The target was the ATP-dependent Clp protease adapter protein ClpS, from the Rhizobium/Agrobacterium group.

Target sequence: MSDNGIALKPKTKSKPKLDRPKLYKVILFNDDYTPREFVVMILKAVFRMSEEVGYRVMMTAHKLGSSVVVVCTKDIAETKVKEAMDYAKEAGFPLMLTAEPEE

Starting nanobody (VHH), numbered sequentially along the chain: QVQLQESGGGLVQAGGSLRLSCTTSGFTRRLFVMSWFRQAPGEEREFVGAIWTLLDSTDYADSVKGRFTISRDNAKNTFYLQMNSLKTEDTAVYYCAKANNWFLTSREEEYDYWGQGTQVTVSS

Predicted starting complex, target first:
């Protein structure tokens, strides 16, 4: 065993996390300029959230600085991030989202 | 380069129905509002209704609520005004218009692009 010196993890290596598909989380960041109503509209249109769920995600980002929007494959996450940010750019807002690997 | 063209106007009897079309071209933005306005002779142009394209949200003037419906067909780049239960008071030239807003608006000055108009005449 053990490949480190040795923070071991026990080893019968049922390692479900190592066998999972690589997933990415889409993260929404708070900013002081994008209207809350616009953020909720984007969450509904791009991420297919209900009004209620979109409001909660927006408020989480407001209160905590950021919120996880969805976890999906890399290509889908990057596509949705670009779509959301392109809409915001058209409207003149600095809305920021990222797609980051889920660990 | 943005162009809007209305069609489908004509003569119809009161109580009848008519569907106007607004064919669009040259649009490069995905967030916009499309609206219908109308103008009777000697009157100011008045708001009829609007649709915001992101969620297909609609709003209507009180005088047409329940009778008129705005819809769109993205494959044909066309917006529609379905007019039901027509009244003689609905007689006007109907215009489609476009604004680059992220919110619905009934304010004429917010609309940057206008069609030429199509005549609707409702006979009694």
């Amino acid at each position: 065993m053990s490949d480190n010196g040795i923070a071991l993890k026990p080893k019968t290596k049922s390692k479900p996390k190592l066998d999972r598909p690589k997933l990415y989380k889409v993260i929404l960041f708070n900013d002081d300029y994008t209207p809350r109503e616009f953020v909720v509209m984007i969450l509904k249109a791009v991420f297919r959230m209900s009004e209620e769920v979109g409001y909660r995600v927006m408020m989480t980002a407001h209160k905590l600085g950021s919120s996880v929007v969805v976890v999906c494959t890399k290509d889908i996450a990057e596509t949705k991030v670009k779509e959301a940010m392109d809409y915001a750019k058209e409207a003149g807002f600095p809305l920021m989202l990222t797609a980051e690997p889920e660990e | 380069q943005v162009q809007l063209q209305e069609s489908g106007g004509g003569l119809v009897q009161a109580g009848g129905s008519l569907r106007l079309s607004c064919t669009t071209s040259g649009f490069t933005r995905r967030l916009f509002v499309m609206s219908w306005f109308r103008q009777a002779p000697g009157e100011e142009r008045e708001f009829v209704g609007a649709i915001w394209t992101l969620l297909d949200s609609t709003d209507y003037a009180d005088s047409v609520k329940g009778r008129f419906t705005i819809s769109r067909d993205n494959a044909k780049n066309t917006f529609y005004l379905q007019m039901n239960s027509l009244k003689t008071e609905d007689t006007a030239v109907y215009y489609c218009a476009k604004a680059n807003n992220w919110f619905l608006t009934s304010r004429e000055e917010e609309y940057d692009y206008w069609g030429q108009g199509t005549q609707v005449t409702v006979s009694s």

Nothing here was measured; every structure and outcome is a computed prediction.

## Variant 1: Leu31Ile

The starting design served as the first reference. Leu31Ile altered a binder CDR1 residue that lay against target Phe38 and Tyr87 and made a backbone hydrogen bond to target Glu90. The predicted change in binding was a decrease. The variant could not be placed reliably, but branching nearer the backbone may have fitted the aromatic surface poorly.

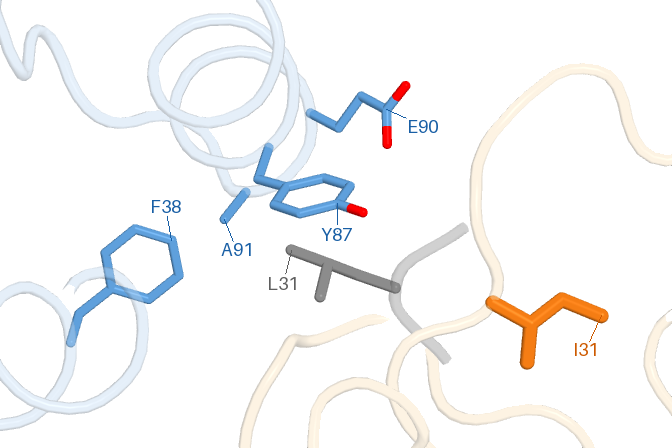
Leu31Ile, with the old side chain gray, the new one orange, and target Phe38, Tyr87, Glu90 and Ala91 blue. In every panel, a dashed line is a polar contact in that particular model; only those that persist from model to model count as bonds in the text.

## Variant 2: Arg30Thr

Arg30Thr shortened a CDR1 residue that rested on target Tyr87 and hydrogen-bonded through its backbone to target Glu90. With threonine in place, the binder was predicted to match the reference, and the substitution was not kept. Threonine retained the backbone bond and added another hydrogen bond to the same glutamate, perhaps offsetting the lost tyrosine contact.

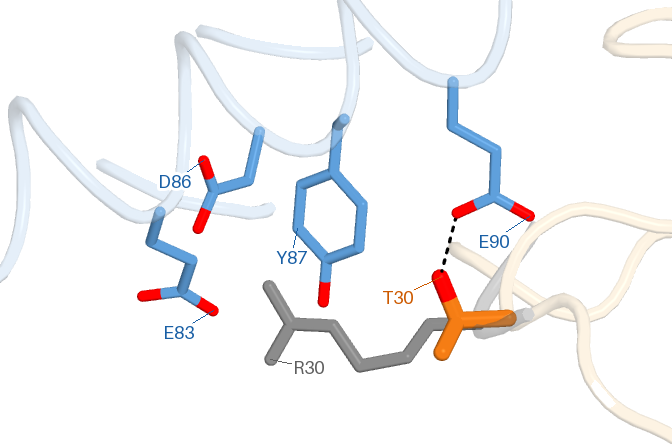
Arg30Thr near target Glu83, Asp86, Tyr87 and Glu90.

## Variant 3: Trp102Leu

Trp102Leu replaced the CDR3 tryptophan that spanned target Pro35, Glu37, Phe38, Met41, Ala91 and Phe93. Built from the reference, this variant was computed to be much the weaker binder. No dependable pose emerged. Leucine was probably too small to cover this largely nonpolar patch of helix and loop residues.

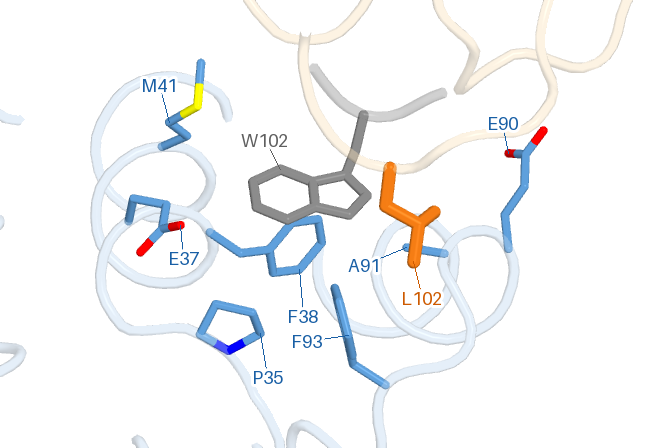
Trp102Leu among target Pro35, Glu37, Phe38, Met41 and Phe93.

## Variant 4: Leu31Arg

Leu31Arg put a positive charge where the binder's leucine met target Phe38 and Tyr87. Had the binder taken on this substitution, the expected result would have been a large loss of binding. The new contacts were uncertain, though burying a charged group against a nonpolar surface was a likely cost.

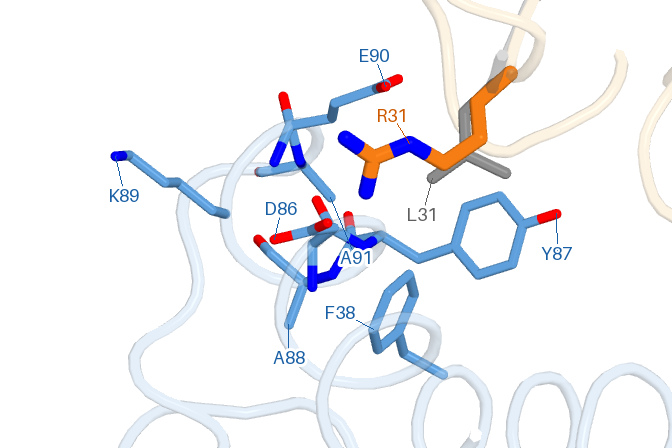
Leu31Arg laid onto the reference pose, near target Phe38, Tyr87 and Glu90.

## Variant 5: Leu54Met

Leu54Met changed a CDR2 residue that touched Ala45 and Tyr87, both in target helices. Predicted binding fell below that of the reference. The model settled on no clear arrangement; the longer methionine may have suited this space less well than a compact, branched side chain.

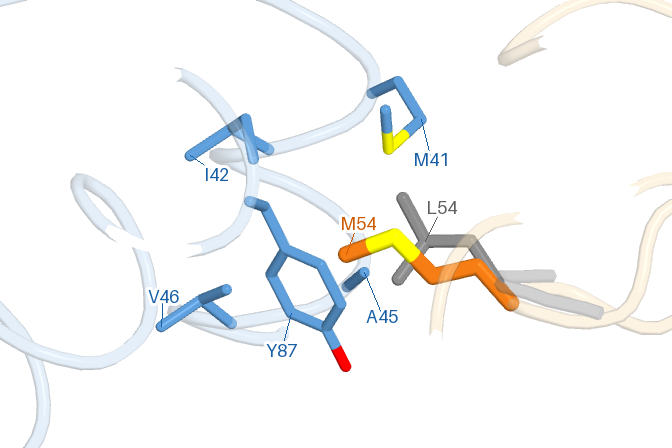
Leu54Met beside target Met41, Ala45 and Tyr87.

## Variant 6: Trp102Tyr

Trp102Tyr exchanged one aromatic residue for another where CDR3 covered the patch around target Phe38 and Phe93. Carrying tyrosine, the binder was predicted to underperform the reference by a wide margin. Its placement was unresolved. Aromatic character alone seemed insufficient, possibly because the patch required the breadth of an indole.

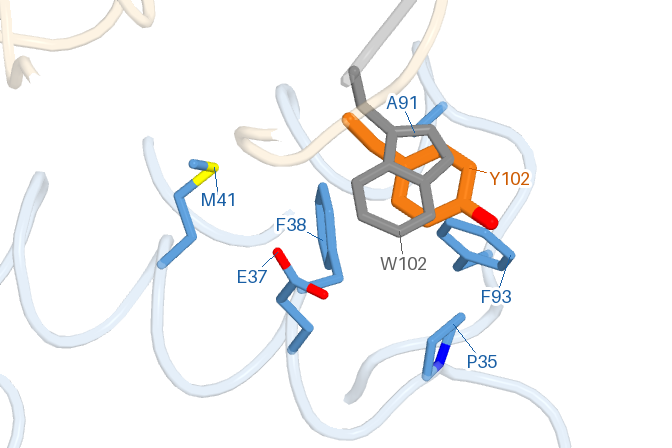
Trp102Tyr with target Pro35, Phe38, Met41 and Phe93.

## Variant 7: Leu31Phe

Leu31Phe introduced a ring in place of the CDR1 leucine lying against target Phe38 and Tyr87. The resulting variant was modelled as a far weaker binder than the reference. No trustworthy contacts could be assigned, but a wide, rigid ring may have been hard to accommodate, even among aromatic neighbors.

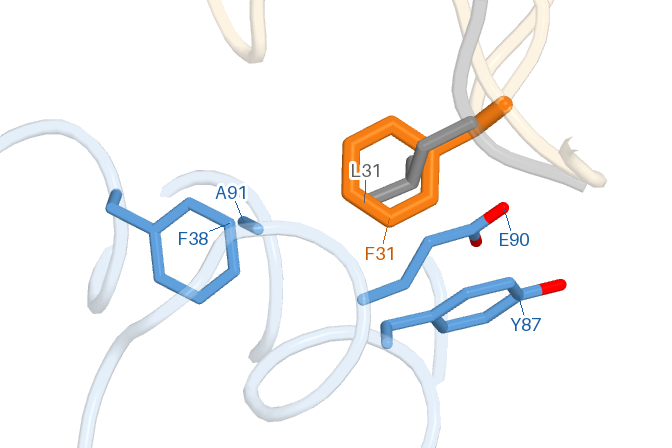
Leu31Phe facing target Phe38, Tyr87, Glu90 and Ala91.

## Variant 8: Arg29Tyr

Arg29Tyr removed a CDR1 arginine that leaned on target Glu90 and hydrogen-bonded to its backbone. Adopting it would, by prediction, have weakened binding. The bound geometry remained in doubt. Tyrosine presumably lacked arginine's flexible reach and its attraction to an acidic neighbor.

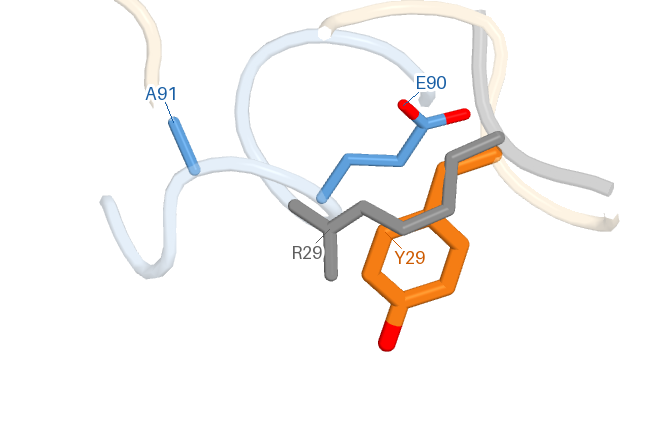
Arg29Tyr beside target Glu90 and Ala91.

## Variant 9: Arg30His

Arg30His placed an imidazole where the binder's arginine touched target Tyr87 and made a backbone hydrogen bond to target Glu90. Computed binding showed essentially no change, so arginine stayed. Histidine preserved both interactions and added a hydrogen bond to the glutamate. Like the threonine variant, it suggested a tolerant position where an extra polar contact brought little.

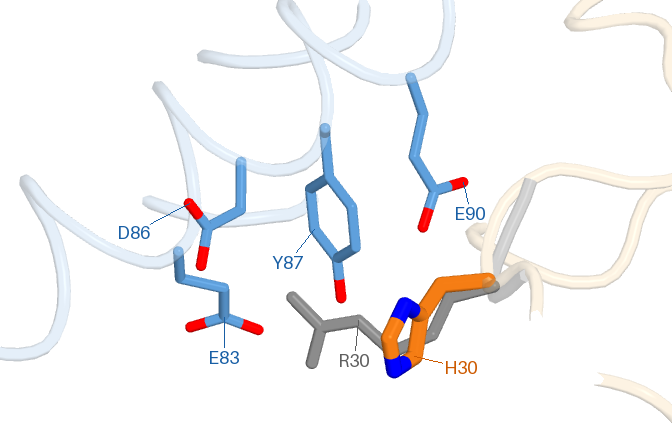
Arg30His near target Glu83, Asp86, Tyr87 and Glu90.

## Variant 10: Arg29Phe

Arg29Phe set a nonpolar ring where the binder's arginine had bonded to the backbone of target Glu90. With this substitution, the binder fell short of the reference in predicted binding. It had no well-defined pose. The similar results for two aromatic residues pointed to a possible role for arginine's charge or hydrogen-bond geometry.

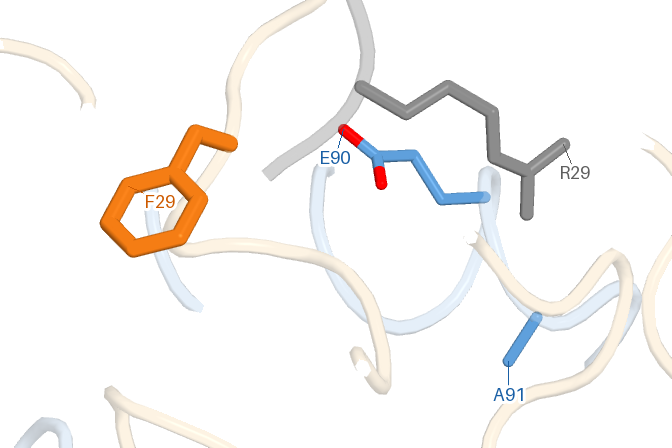
Arg29Phe laid onto the reference pose, with target Glu90 and Ala91.

## Variant 11: Leu31Pro

Leu31Pro brought a cyclic residue into CDR1, where leucine contacted target Phe38, Tyr87 and Glu90. Against the reference, this variant was predicted to be much the weaker binder. Its contacts could not be established. Proline may have distorted the loop while reaching too little of the aromatic surface.

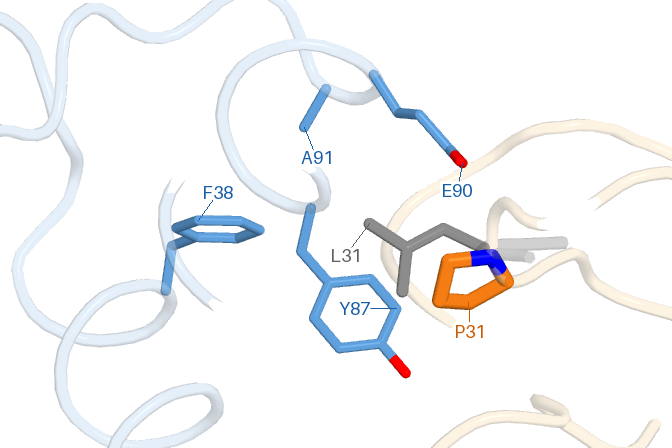
Leu31Pro superimposed on the reference pose, near target Phe38, Tyr87 and Glu90.

## Variant 12: Leu54Tyr

Leu54Tyr enlarged the CDR2 side chain that met target Ala45 and Tyr87. Had the binder acquired it, a large loss of binding would have been expected. No convincing complex was obtained, but the result fitted a confined site that admitted a bulky ring even less readily than methionine.

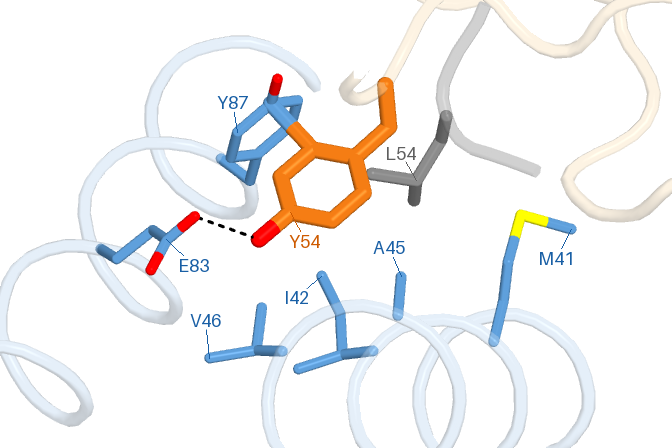
Leu54Tyr among target Met41, Ile42, Ala45, Val46 and Tyr87.

## Variant 13: Leu55Glu

Leu55Glu introduced an acid where the CDR2 leucine lay along target Met41, Lys44 and Ala45. The computed effect on binding was a decrease. The pose was uncertain; any attraction to the target's lysine apparently failed to repay the loss of nonpolar packing.

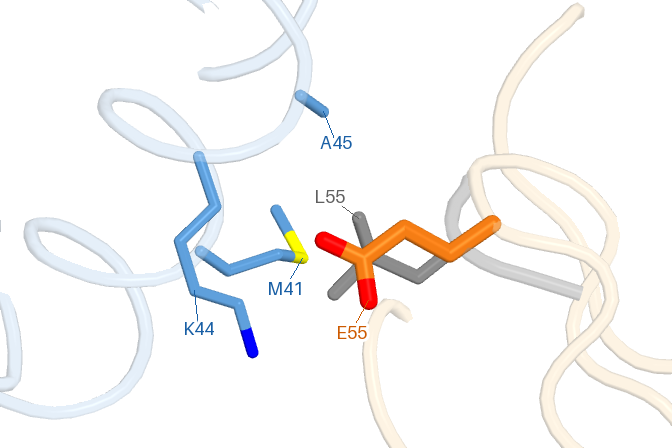
Leu55Glu alongside target Met41, Lys44 and Ala45.

## Variant 14: Arg107Lys

Arg107Lys altered a CDR3 residue with no persistent target contact. With lysine in place, predicted binding was about level with the reference, which was retained. Lysine made no lasting contact either, a plausible reason why this charge-preserving exchange mattered little.

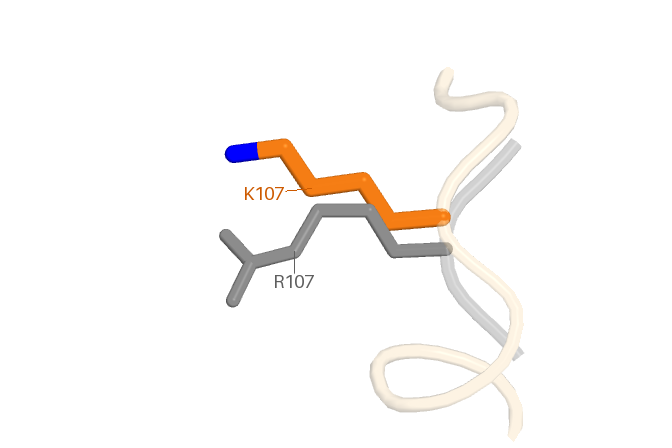
Arg107Lys, with no target residue close enough to be drawn.

## Variant 15: Leu55His

Leu55His substituted a polar ring for the binder leucine touching target Met41, Lys44 and Ala45. Derived from the reference, the variant was the weaker predicted binder. Although it could not be positioned with confidence, it agreed with the glutamate variant in suggesting that this helical face preferred a nonpolar partner.

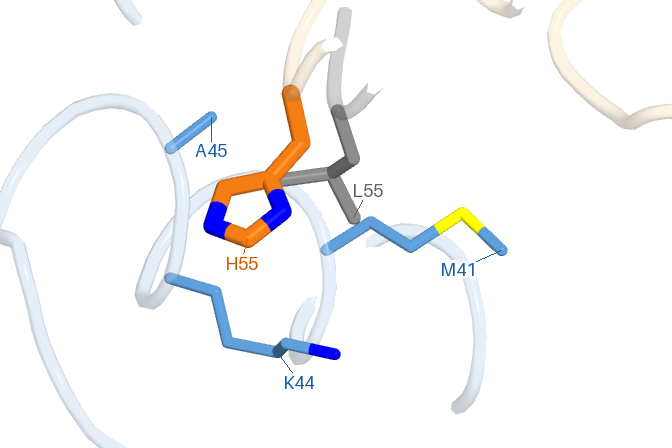
Leu55His alongside target Met41, Lys44 and Ala45.

## Variant 16: Trp52Phe

Trp52Phe reduced the size of the CDR2 aromatic residue resting on target Met41. Taking on this substitution was predicted to improve binding greatly, and the variant became the reference. Phenylalanine touched the same methionine, so the contacts did not explain the gain. The smaller ring may simply have settled more easily against the helix.

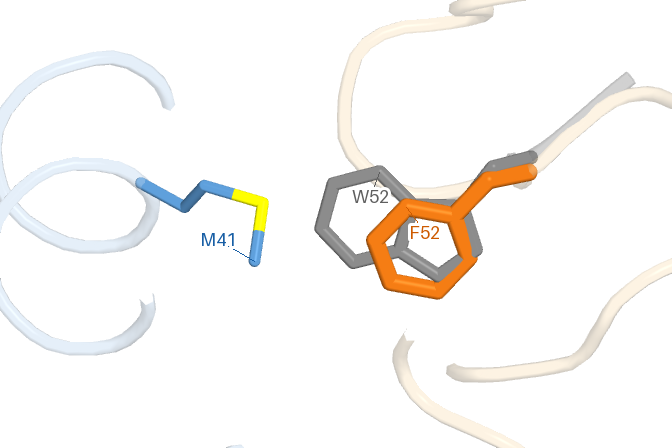
Trp52Phe beside target Met41.

## Variant 17: Leu31Met

Leu31Met, added to the Trp52Phe design, replaced the CDR1 leucine that met target Phe38 and Tyr87 and made a backbone hydrogen bond to target Glu90. The predicted change in binding was an increase, and the doubly substituted variant became the reference.

Methionine kept both aromatic contacts and also packed against target Glu90 and Ala91, although the backbone bond disappeared. Binder Arg29 stopped packing against target Glu90, binder Arg30 lost its backbone bond to that residue, and binder Trp102 no longer touched target Met41. A flexible, unbranched, nonpolar chain probably followed the surface well enough to outweigh these losses.

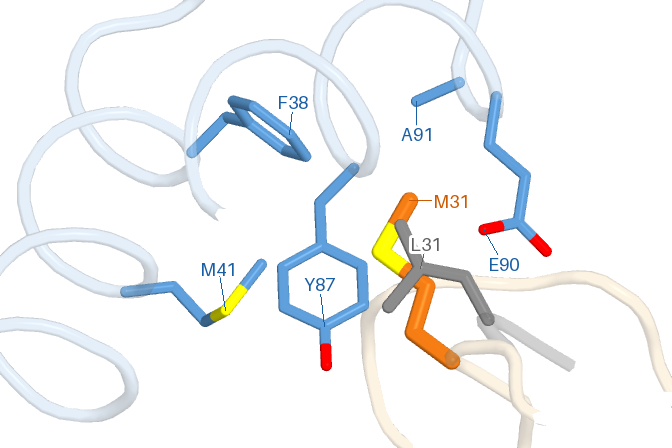
Leu31Met among target Phe38, Met41, Tyr87, Glu90 and Ala91.

## Variant 18: Leu55Ile

Leu55Ile moved the branch point of a CDR2 side chain that now touched target Lys44 and Ala45. With isoleucine, the binder was predicted to underperform the reference, and leucine was kept. Isoleucine reached only the alanine. Binder Arg30 also lost a salt bridge to target Glu90 while regaining its backbone bond, and binder Arg29 again leaned on that glutamate. The lost lysine contact, the lost salt bridge or both may have been responsible.

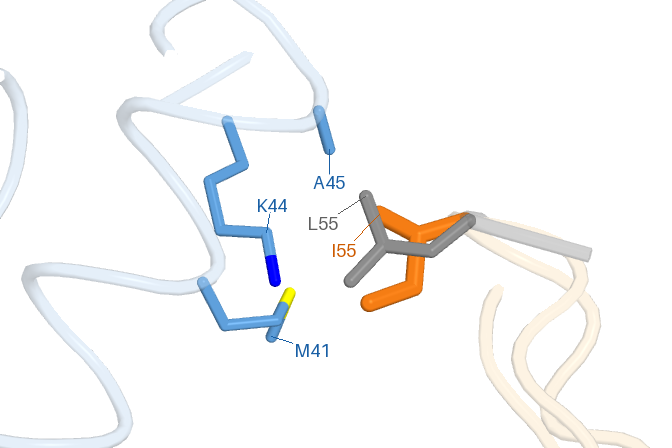
Leu55Ile near target Met41, Lys44 and Ala45.

## Variant 19: Leu54Val

Leu54Val shortened a CDR2 residue that now contacted target Met41, Ala45 and Tyr87. Had the binder adopted it, predicted binding would have been about the same, so the reference stood. Valine gave up only the alanine contact, while binder Arg29 regained its packing on target Glu90 and binder Arg30 its backbone bond to that residue. A smaller branched side chain thus appeared acceptable.

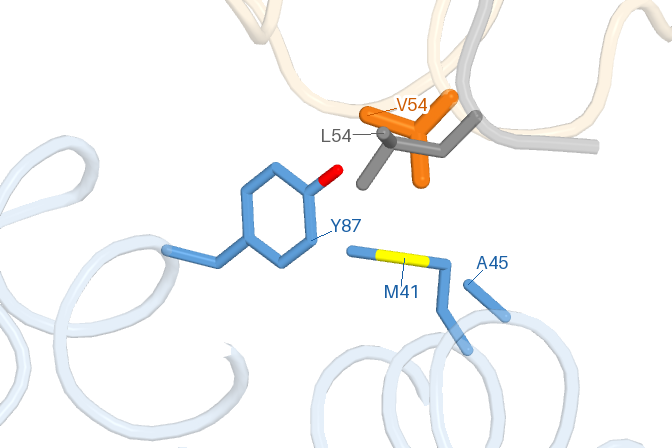
Leu54Val beside target Met41, Ala45 and Tyr87.

## The final design and the target's preferences

The best design of the series carried Trp52Phe and Leu31Met. It was predicted to bind far better than the starting nanobody, with moderate confidence in the modelled interface.

Final sequence: QVQLQESGGGLVQAGGSLRLSCTTSGFTRRMFVMSWFRQAPGEEREFVGAIFTLLDSTDYADSVKGRFTISRDNAKNTFYLQMNSLKTEDTAVYYCAKANNWFLTSREEEYDYWGQGTQVTVSS

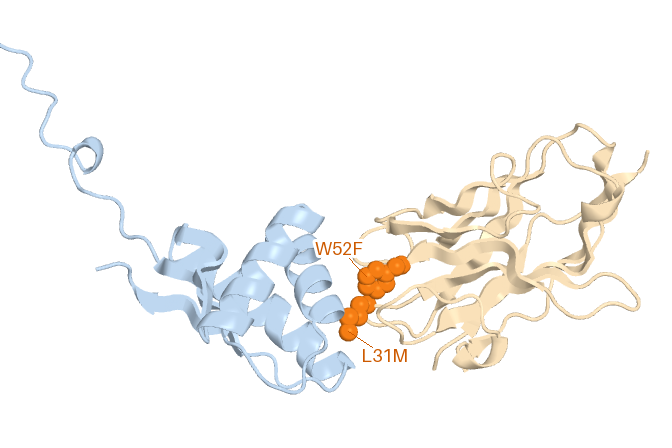
The final complex, with the target pale blue, the binder pale orange, and the Leu31Met and Trp52Phe side chains as orange spheres.

The predictions favored a mainly nonpolar interface carried by binder positions 31, 52, 54, 55 and 102. Position 102 called for tryptophan's broad ring over target Pro35, Glu37, Phe38 and Phe93; neither leucine nor tyrosine could stand in. Position 31 did best with flexible methionine against target Phe38, Tyr87, Glu90 and Ala91, and position 52 with phenylalanine on target Met41. Position 54 suited compact leucine or valine, and position 55 favored leucine along target Lys44 and Ala45.

Around target Glu90, binder position 30 accepted arginine, threonine or histidine, while position 29 preferred arginine to an aromatic ring, although both were varied only in the starting design. The predictions argued against isoleucine and especially arginine, phenylalanine or proline at binder position 31, against longer or bulkier residues at 54, and against polar residues or isoleucine at 55. Across the nonpolar sites, side-chain shape appeared to matter as much as hydrophobicity.